Client: Which surface of the target does this minibinder cover?

Consultant: It covers a mostly helical face of the anti-sigma factor antagonist from Candidatus Marinimicrobia, laying two helices across a hydrophobic patch with charged residues at its edges. All structures and changes in binding here are computational predictions, unconfirmed by measurement.

Client: The target sequence is: MNIVEKDEIATLHVGGYLDAHTASKFESKIQELIQSEKYNIILNFANLEYISSAGLGVIMGNIEDIRNHDGDIKLTEMSDKIYRVFDLVGFPSLYEIYKTQEETESSFGSKS

The starting binder is: NSELEEDIKLAKKLIEDFSELKEEYKKELKNAEKKLEKVKDDSGEDAIKLIKKVKRLKRYIKFAKEIIEYLEEKLKELEEEESQ

Predicted complex (target, then binder):
């Protein structure tokens, strides 16, 4: 998991397995961004192979705080397998999901 | 075997996973609350971290409950579609 910052946008690249074993590290990265006042967050799932309830819970547990600071968590680069998990739990009606990193970055720029 | 059957299996697995996670968080919450009770009058760094942990765990338990309820309703819809 690594953070790439560009133009007031922080992208967290999440790969491999996001499960109960790794969820605490995932949350720590999001909390680090919040503490650094980085509220425009992209989760890039291009290399994500698996996500569990623990991973989903971290996203849901932190989004309200971020949105209260006029920010957002946006999701991108999902495989079809990963998207089906998010779709089934109802994320598309609650979160912005884009196909590509570039689209997601552009979405922050058109907020006004 | 269809995409619908796969979604039903996934919904059931997610309900089970969130239910197990919720119970784990409840156990952690009870432990954190007991520790906090012992150091509540201490304004030290450890007490502040425990307060934040308790609030975070309560939030996670709330979201797990909401997701389970949503998934149970979604599963019901999917099973009705399968039987048509």
């Amino acid at each position: 998991m690594n953070i790439v910052e560009k133009d007031e946008i922080a992208t967290l690249h999440v790969g491999g397995y996001l499960d109960a074993h790794t969820a605490s590290k995932f949350e720590s990265k999001i909390q680090e961004l919040i503490q650094s006042e980085k509220y425009n967050i992209i989760l890039n799932f291009a290399n994500l192979e698996y996500i569990s309830s623990a991973g989903l819970g971290v996203i849901m547990g932190n989004i309200e705080d971020i949105r209260n600071h006029d920010g957002d968590i946006k999701l991108t680069e999902m495989s079809d397998k990963i998207y089906r998990v998010f779709d089934l739990v109802g994320f598309p009606s609650l979160y912005e999901i884009y196909k590509t990193q570039e689209e997601t970055e552009s979405s922050f720029g058109s907020k006004s | 075997n269809s995409e619908l059957e796969e979604d039903i299996k996934l919904a059931k697995k997610l309900i089970e996973d969130f239910s197990e996670l919720k119970e784990e968080y409840k156990k952690e919450l009870k432990n954190a609350e007991k520790k906090l009770e012992k150091v509540k009058d201490d304004s030290g760094e450890d007490a502040i971290k425990l307060i934040k942990k308790v609030k975070r765990l309560k939030r996670y338990i709330k979201f797990a409950k909401e997701i389970i309820e949503y998934l149970e309703e979604k599963l019901k819809e999917l099973e009705e579609e399968e039987s048509q």

What happens with A11→P, in the binder's first helix?

Consultant: A11 only grazes the target's L88. The predicted effect is strongly negative relative to the parent sequence, meaning the best design so far. Proline packs against L88 and several nearby contacts rearrange, but it lacks the backbone NH needed for helical hydrogen bonding and probably distorts the helix.

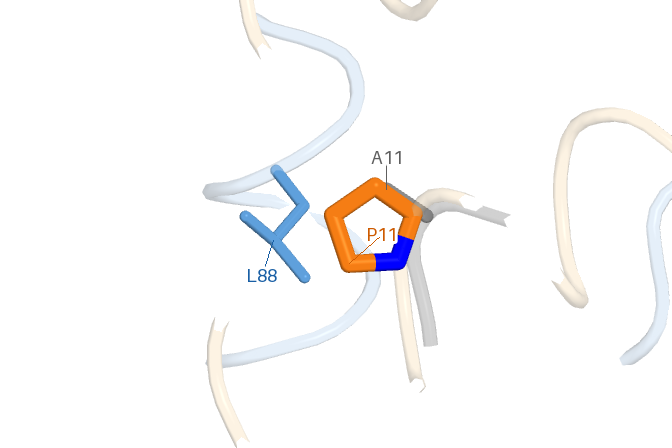
A11→P beside target L88, with the old side chain gray, the new one orange and target residues blue. Each close-up shows one of several predicted models, with close polar atoms joined by dashes; the description keeps to bonds found in a majority of the models.

Client: And F63→R, in the second helix?

Consultant: F63 rests on the target's M60 and G61. Predicted binding is unchanged, so the mutation is dropped. Arginine keeps the M60 contact and forms a salt bridge with target E64, which may just offset the lost aromatic packing.

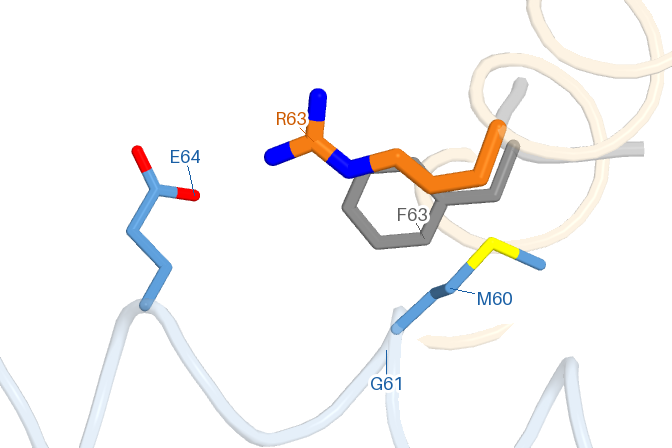
F63→R with target M60, G61 and E64.

Client: What about D7→E together with F18→Y?

Consultant: In the first helix, D7 forms a salt bridge with target R84, and F18 lies against target S53 and L56. The pair is strongly disfavored by the calculation. No reliable bound arrangement emerges, so contacts cannot explain it. Burying tyrosine's hydroxyl might be costly, but neither mutation is tested alone.

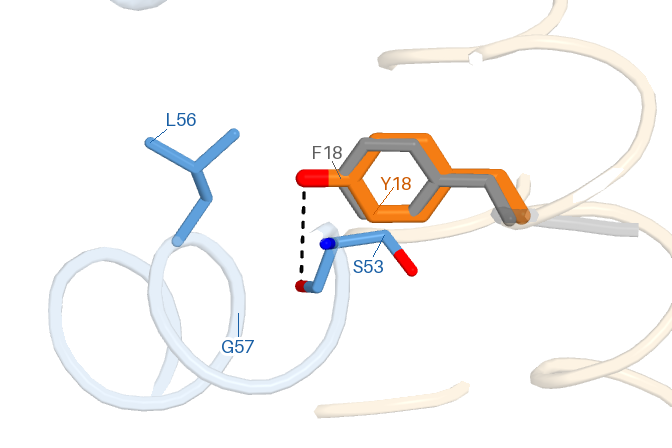
F18→Y with target S53, L56 and G57.

Client: How do E3→A and E6→Q fare?

Consultant: Near the binder's N-terminus, E3 brushes target R84 and E6 has no stable partner. The variant is predicted to be neutral. A3 hydrogen-bonds to R84 through its backbone and Q6 skims the same residue, suggesting that neither negative charge is essential.

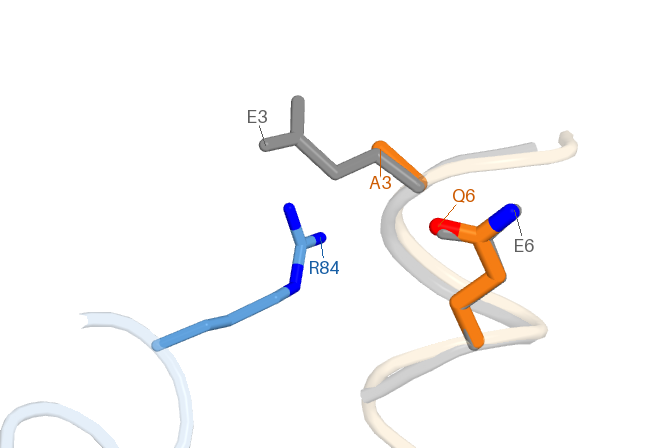
E3→A and E6→Q near target R84.

Client: What does R56→H do?

Consultant: R56, in the second helix, pairs its charge with target E27. Predicted binding stays about the same. Histidine makes only glancing contact with target E27, Q31 and N62, so the salt bridge seems to add little, as is common where water competes for charged groups.

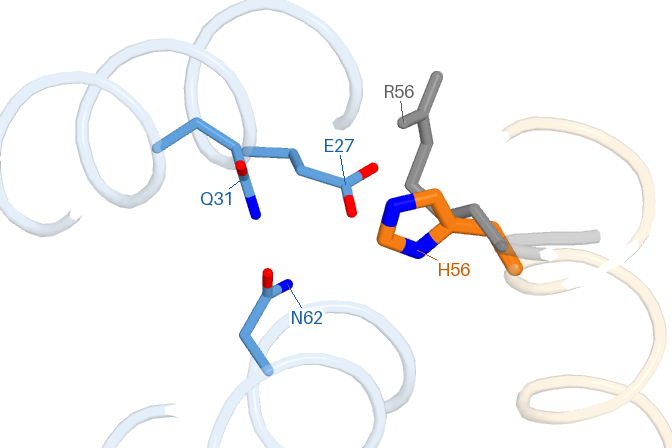
R56→H with target E27, Q31 and N62.

Client: And next door, L57→W?

Consultant: L57 has no persistent contact with the target. The calculation neither favors nor disfavors the mutation. Tryptophan finds no partner either, so its larger surface presumably goes unused.

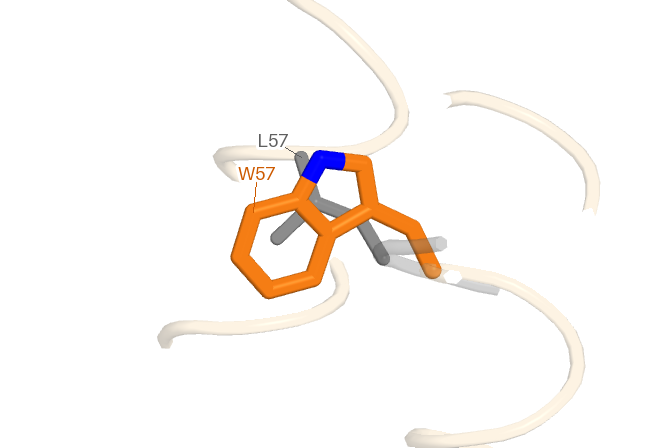
L57→W, with no target residue near enough to draw.

Client: What about D7→Q?

Consultant: This replaces the aspartate that bridges to target R84, and it is predicted to be neutral. Glutamine gives up the bridge and only brushes target L88, so this charge pair also looks dispensable.

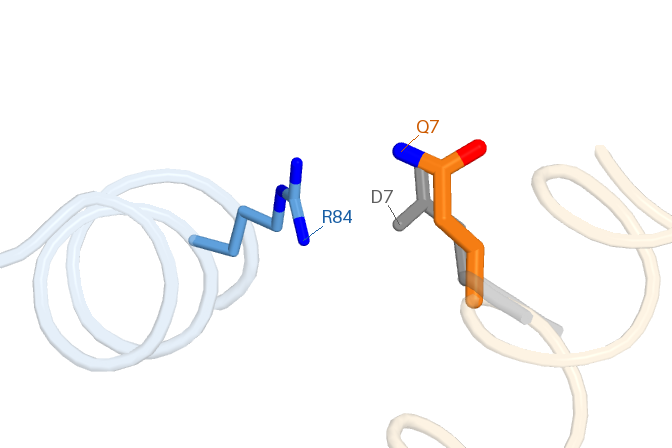
D7→Q beside target R84.

Client: How does F63→N compare?

Consultant: It removes the ring lying on target M60 and G61. The mutation is predicted to strengthen binding greatly, and this variant becomes the parent sequence. Asparagine hydrogen-bonds to the backbone of M60, while binder F18 gains packing against that methionine. Since the long arginine brought no gain, the likely advantage is a short polar side chain that reaches the backbone and perhaps lets the helices settle more snugly.

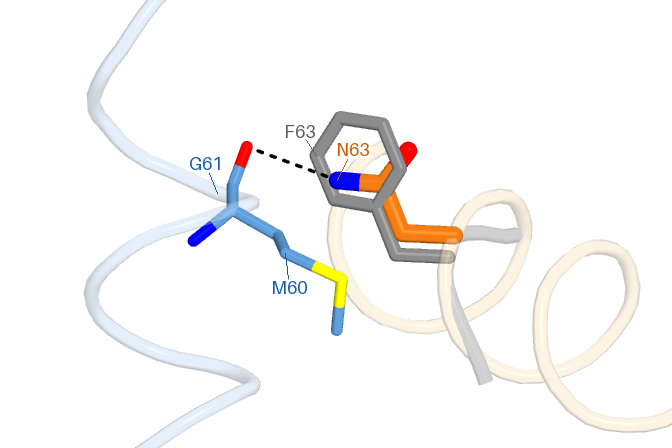
F63→N with target M60 and G61.

Client: What follows from Y60→S on that background?

Consultant: Y60, in the second helix, hydrogen-bonds to target E27 and N62 and leans on E27 and G61. Predicted binding is unchanged, and tyrosine stays. Serine scarcely reaches target G57 and G61, but binder R59 shifts its packing from G61 to target E64 and forms a salt bridge there, while binder N63 packs against target M60. Those adjustments may compensate for the missing ring.

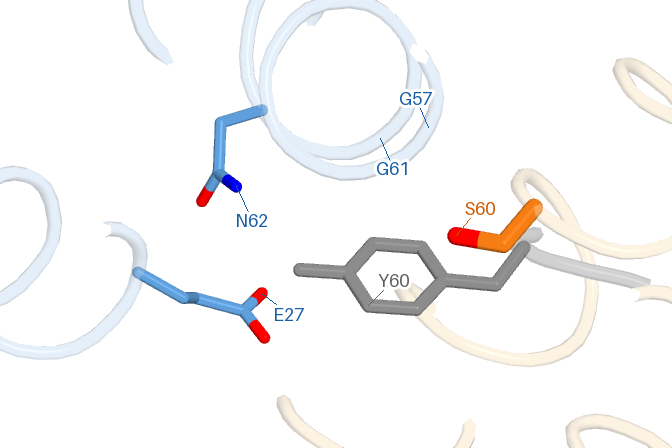
Y60→S with target E27, G57, G61 and N62.

Client: And K13→Y?

Consultant: K13, in the first helix, lightly touches Y50 in a target loop. The predicted effect is positive, so Y13 joins N63 in the parent sequence. The new tyrosine hydrogen-bonds to Y50. Binder D17 also gains hydrogen bonds to target S53, and binder L14 packs against target V85. A side chain more rigid than lysine plausibly steadies this whole stretch of the interface.

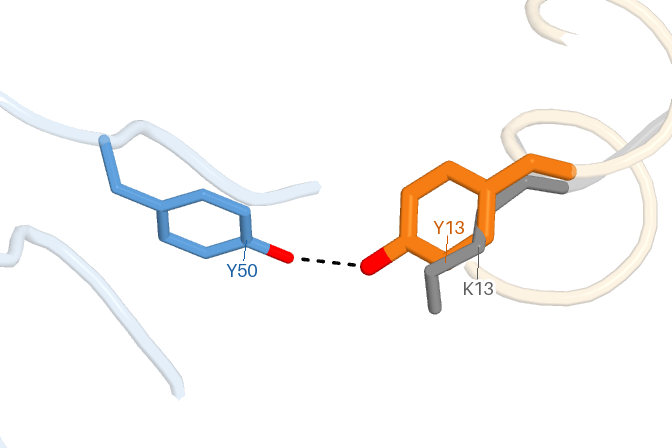
K13→Y beside target Y50.

Client: What happens with L10→E and L14→K?

Consultant: Both first-helix leucines contact target V85, and L10 also covers target L88. Together the mutations are predicted to weaken binding. E10 keeps only the L88 contact, and K14 hydrogen-bonds to the backbone of target I51. Binder I67 also slips from target M60 to V89. Charged groups probably make poor cover for this hydrophobic patch, though the loss cannot be assigned to either mutation.

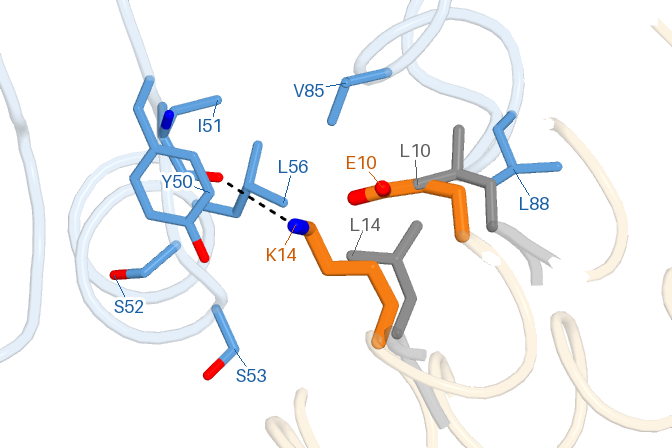
L10→E and L14→K with target residues including I51, V85 and L88.

Client: What about K55→R?

Consultant: K55 sits in the second helix without a steady target partner. The swap is predicted to be neutral. Arginine preserves the charge and likewise makes no lasting contact, so the target probably sees little difference.

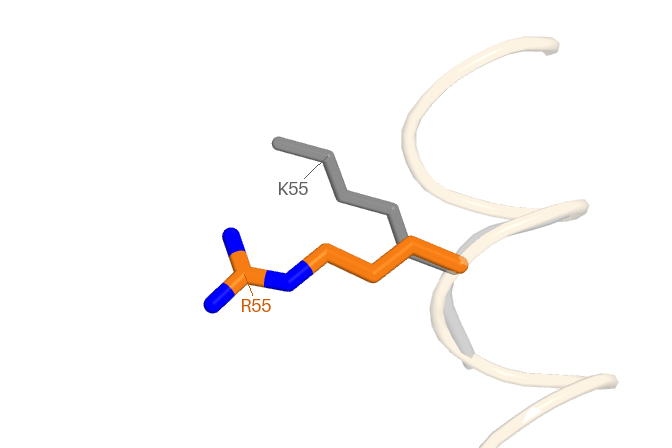
K55→R, with no target residue within drawing range.

Client: And R59→N?

Consultant: R59 packs against target G61, hydrogen-bonds to its backbone and forms a salt bridge with target D65. The calculation shows no real preference, so arginine remains. Asparagine retains just the hydrogen bond to G61, which suggests that the longer reach and the charge are optional here.

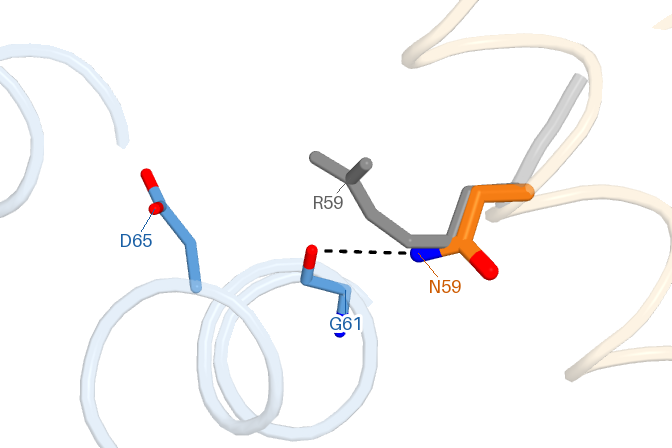
R59→N with target G61 and D65.

Client: How does D7→W fare?

Consultant: In the parent sequence, D7 still pairs with target R84. Predicted binding is essentially unchanged. Tryptophan lies against target R84 and L88, while binder E3 loses its backbone hydrogen bond to R84 and binder K74 loses contact with L88. The gains and losses may cancel.

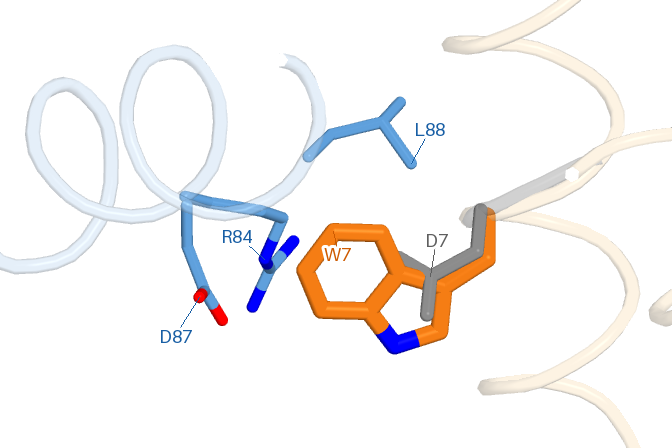
D7→W with target R84, D87 and L88.

Client: What about D17→Y combined with L71→F?

Consultant: D17 makes several hydrogen bonds with target S53, and L71, in the second helix, rests on target L88 and V89. This variant is predicted to be highly deleterious. It cannot be placed on the target with confidence, so any explanation is tentative. Tyrosine could disrupt the bonds to S53, or either ring could crowd the interface.

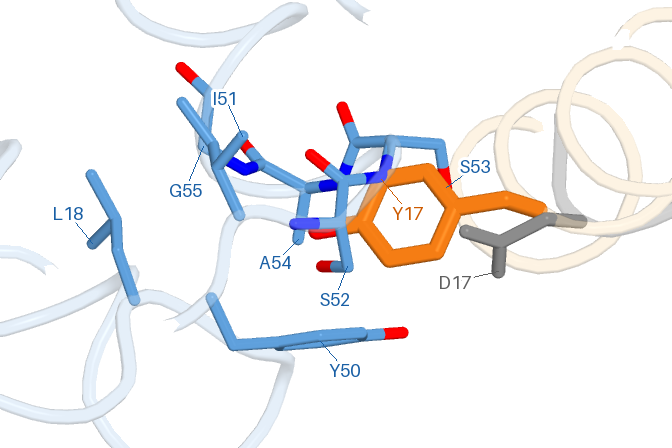
D17→Y, overlaid on the parent sequence's pose, with target residues including Y50, S52, S53 and A54.

Client: And F18→N with K74→F?

Consultant: F18 now contacts target S53, L56 and M60, while K74, late in the second helix, lies along target L88. Predicted binding is sharply reduced. N18 hydrogen-bonds to S53 but gives up the ring's packing, F74 still contacts L88, and binder E3 and D17 each lose a backbone hydrogen bond. Lost hydrophobic cover at position 18 is a plausible cause, although the mutation at 74 may contribute.

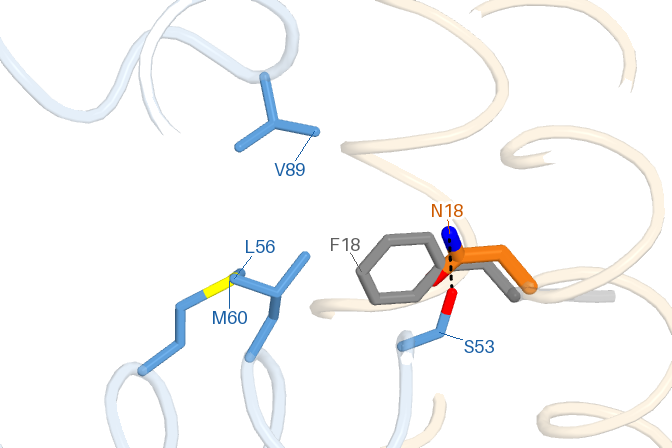
F18→N with target S53, L56, M60 and V89.

Client: What do L57→R and I67→M do together?

Consultant: In the second helix, L57 has no stable target contact and I67 packs against target M60. The pair is predicted to be beneficial, and both mutations enter the parent sequence. R57 forms a salt bridge with target E27, and M67 spans target M60 and V89, although binder L14 and L71 lose their contacts with target V85 and L88, respectively. Arginine offers a complementary charge that leucine and tryptophan lack, and flexible methionine may fit the patch better than branched isoleucine. Either or both could account for the gain.

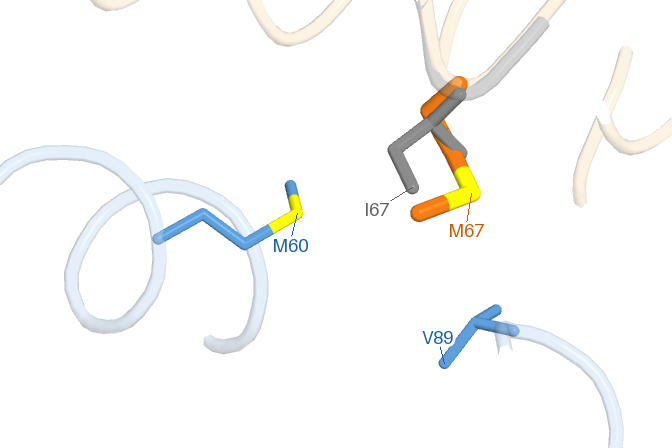
I67→M with target M60 and V89.

Client: Which design comes out best overall?

Consultant: The one carrying K13→Y, L57→R, F63→N and I67→M. Its predicted binding is greatly improved over the start, and its interface is modelled with confidence.

Its sequence is: NSELEEDIKLAKYLIEDFSELKEEYKKELKNAEKKLEKVKDDSGEDAIKLIKKVKRRKRYIKNAKEMIEYLEEKLKELEEEESQ

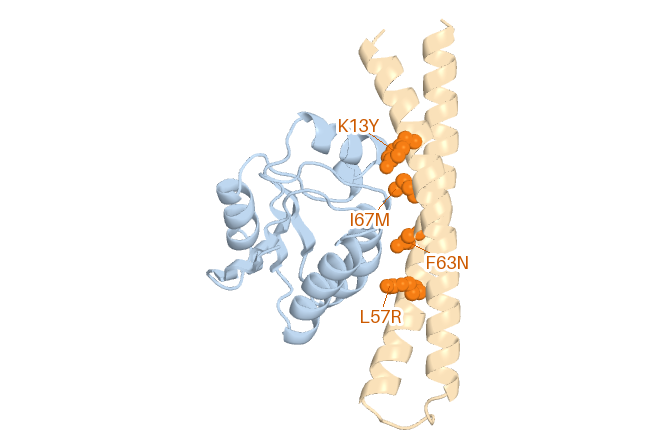
The final complex, with the target pale blue, the binder pale orange and side chains that differ from the start as orange spheres.

Client: So what does this target want from a binder?

Consultant: The predictions favor hydrophobic cover over the target's L56, M60, V85, L88 and V89, supplied by binder L10, F18, M67, Y70 and L71. Around that core they favor well-placed hydrogen bonds: a short amide at binder position 63 for the backbone of target M60, tyrosine at 13 for target Y50, and probably aspartate at 17 for target S53. Arginine at 57, facing target E27, is favored in combination with methionine at 67.

Binder positions 3, 6, 7, 56, 59 and 60 each tolerate some replacement, so a modelled contact does not always matter. The calculations argue against proline within the first helix and, on the evidence of paired mutations only, against charges at 10 and 14, aromatic rings at 17 and 71, and polar replacements for F18.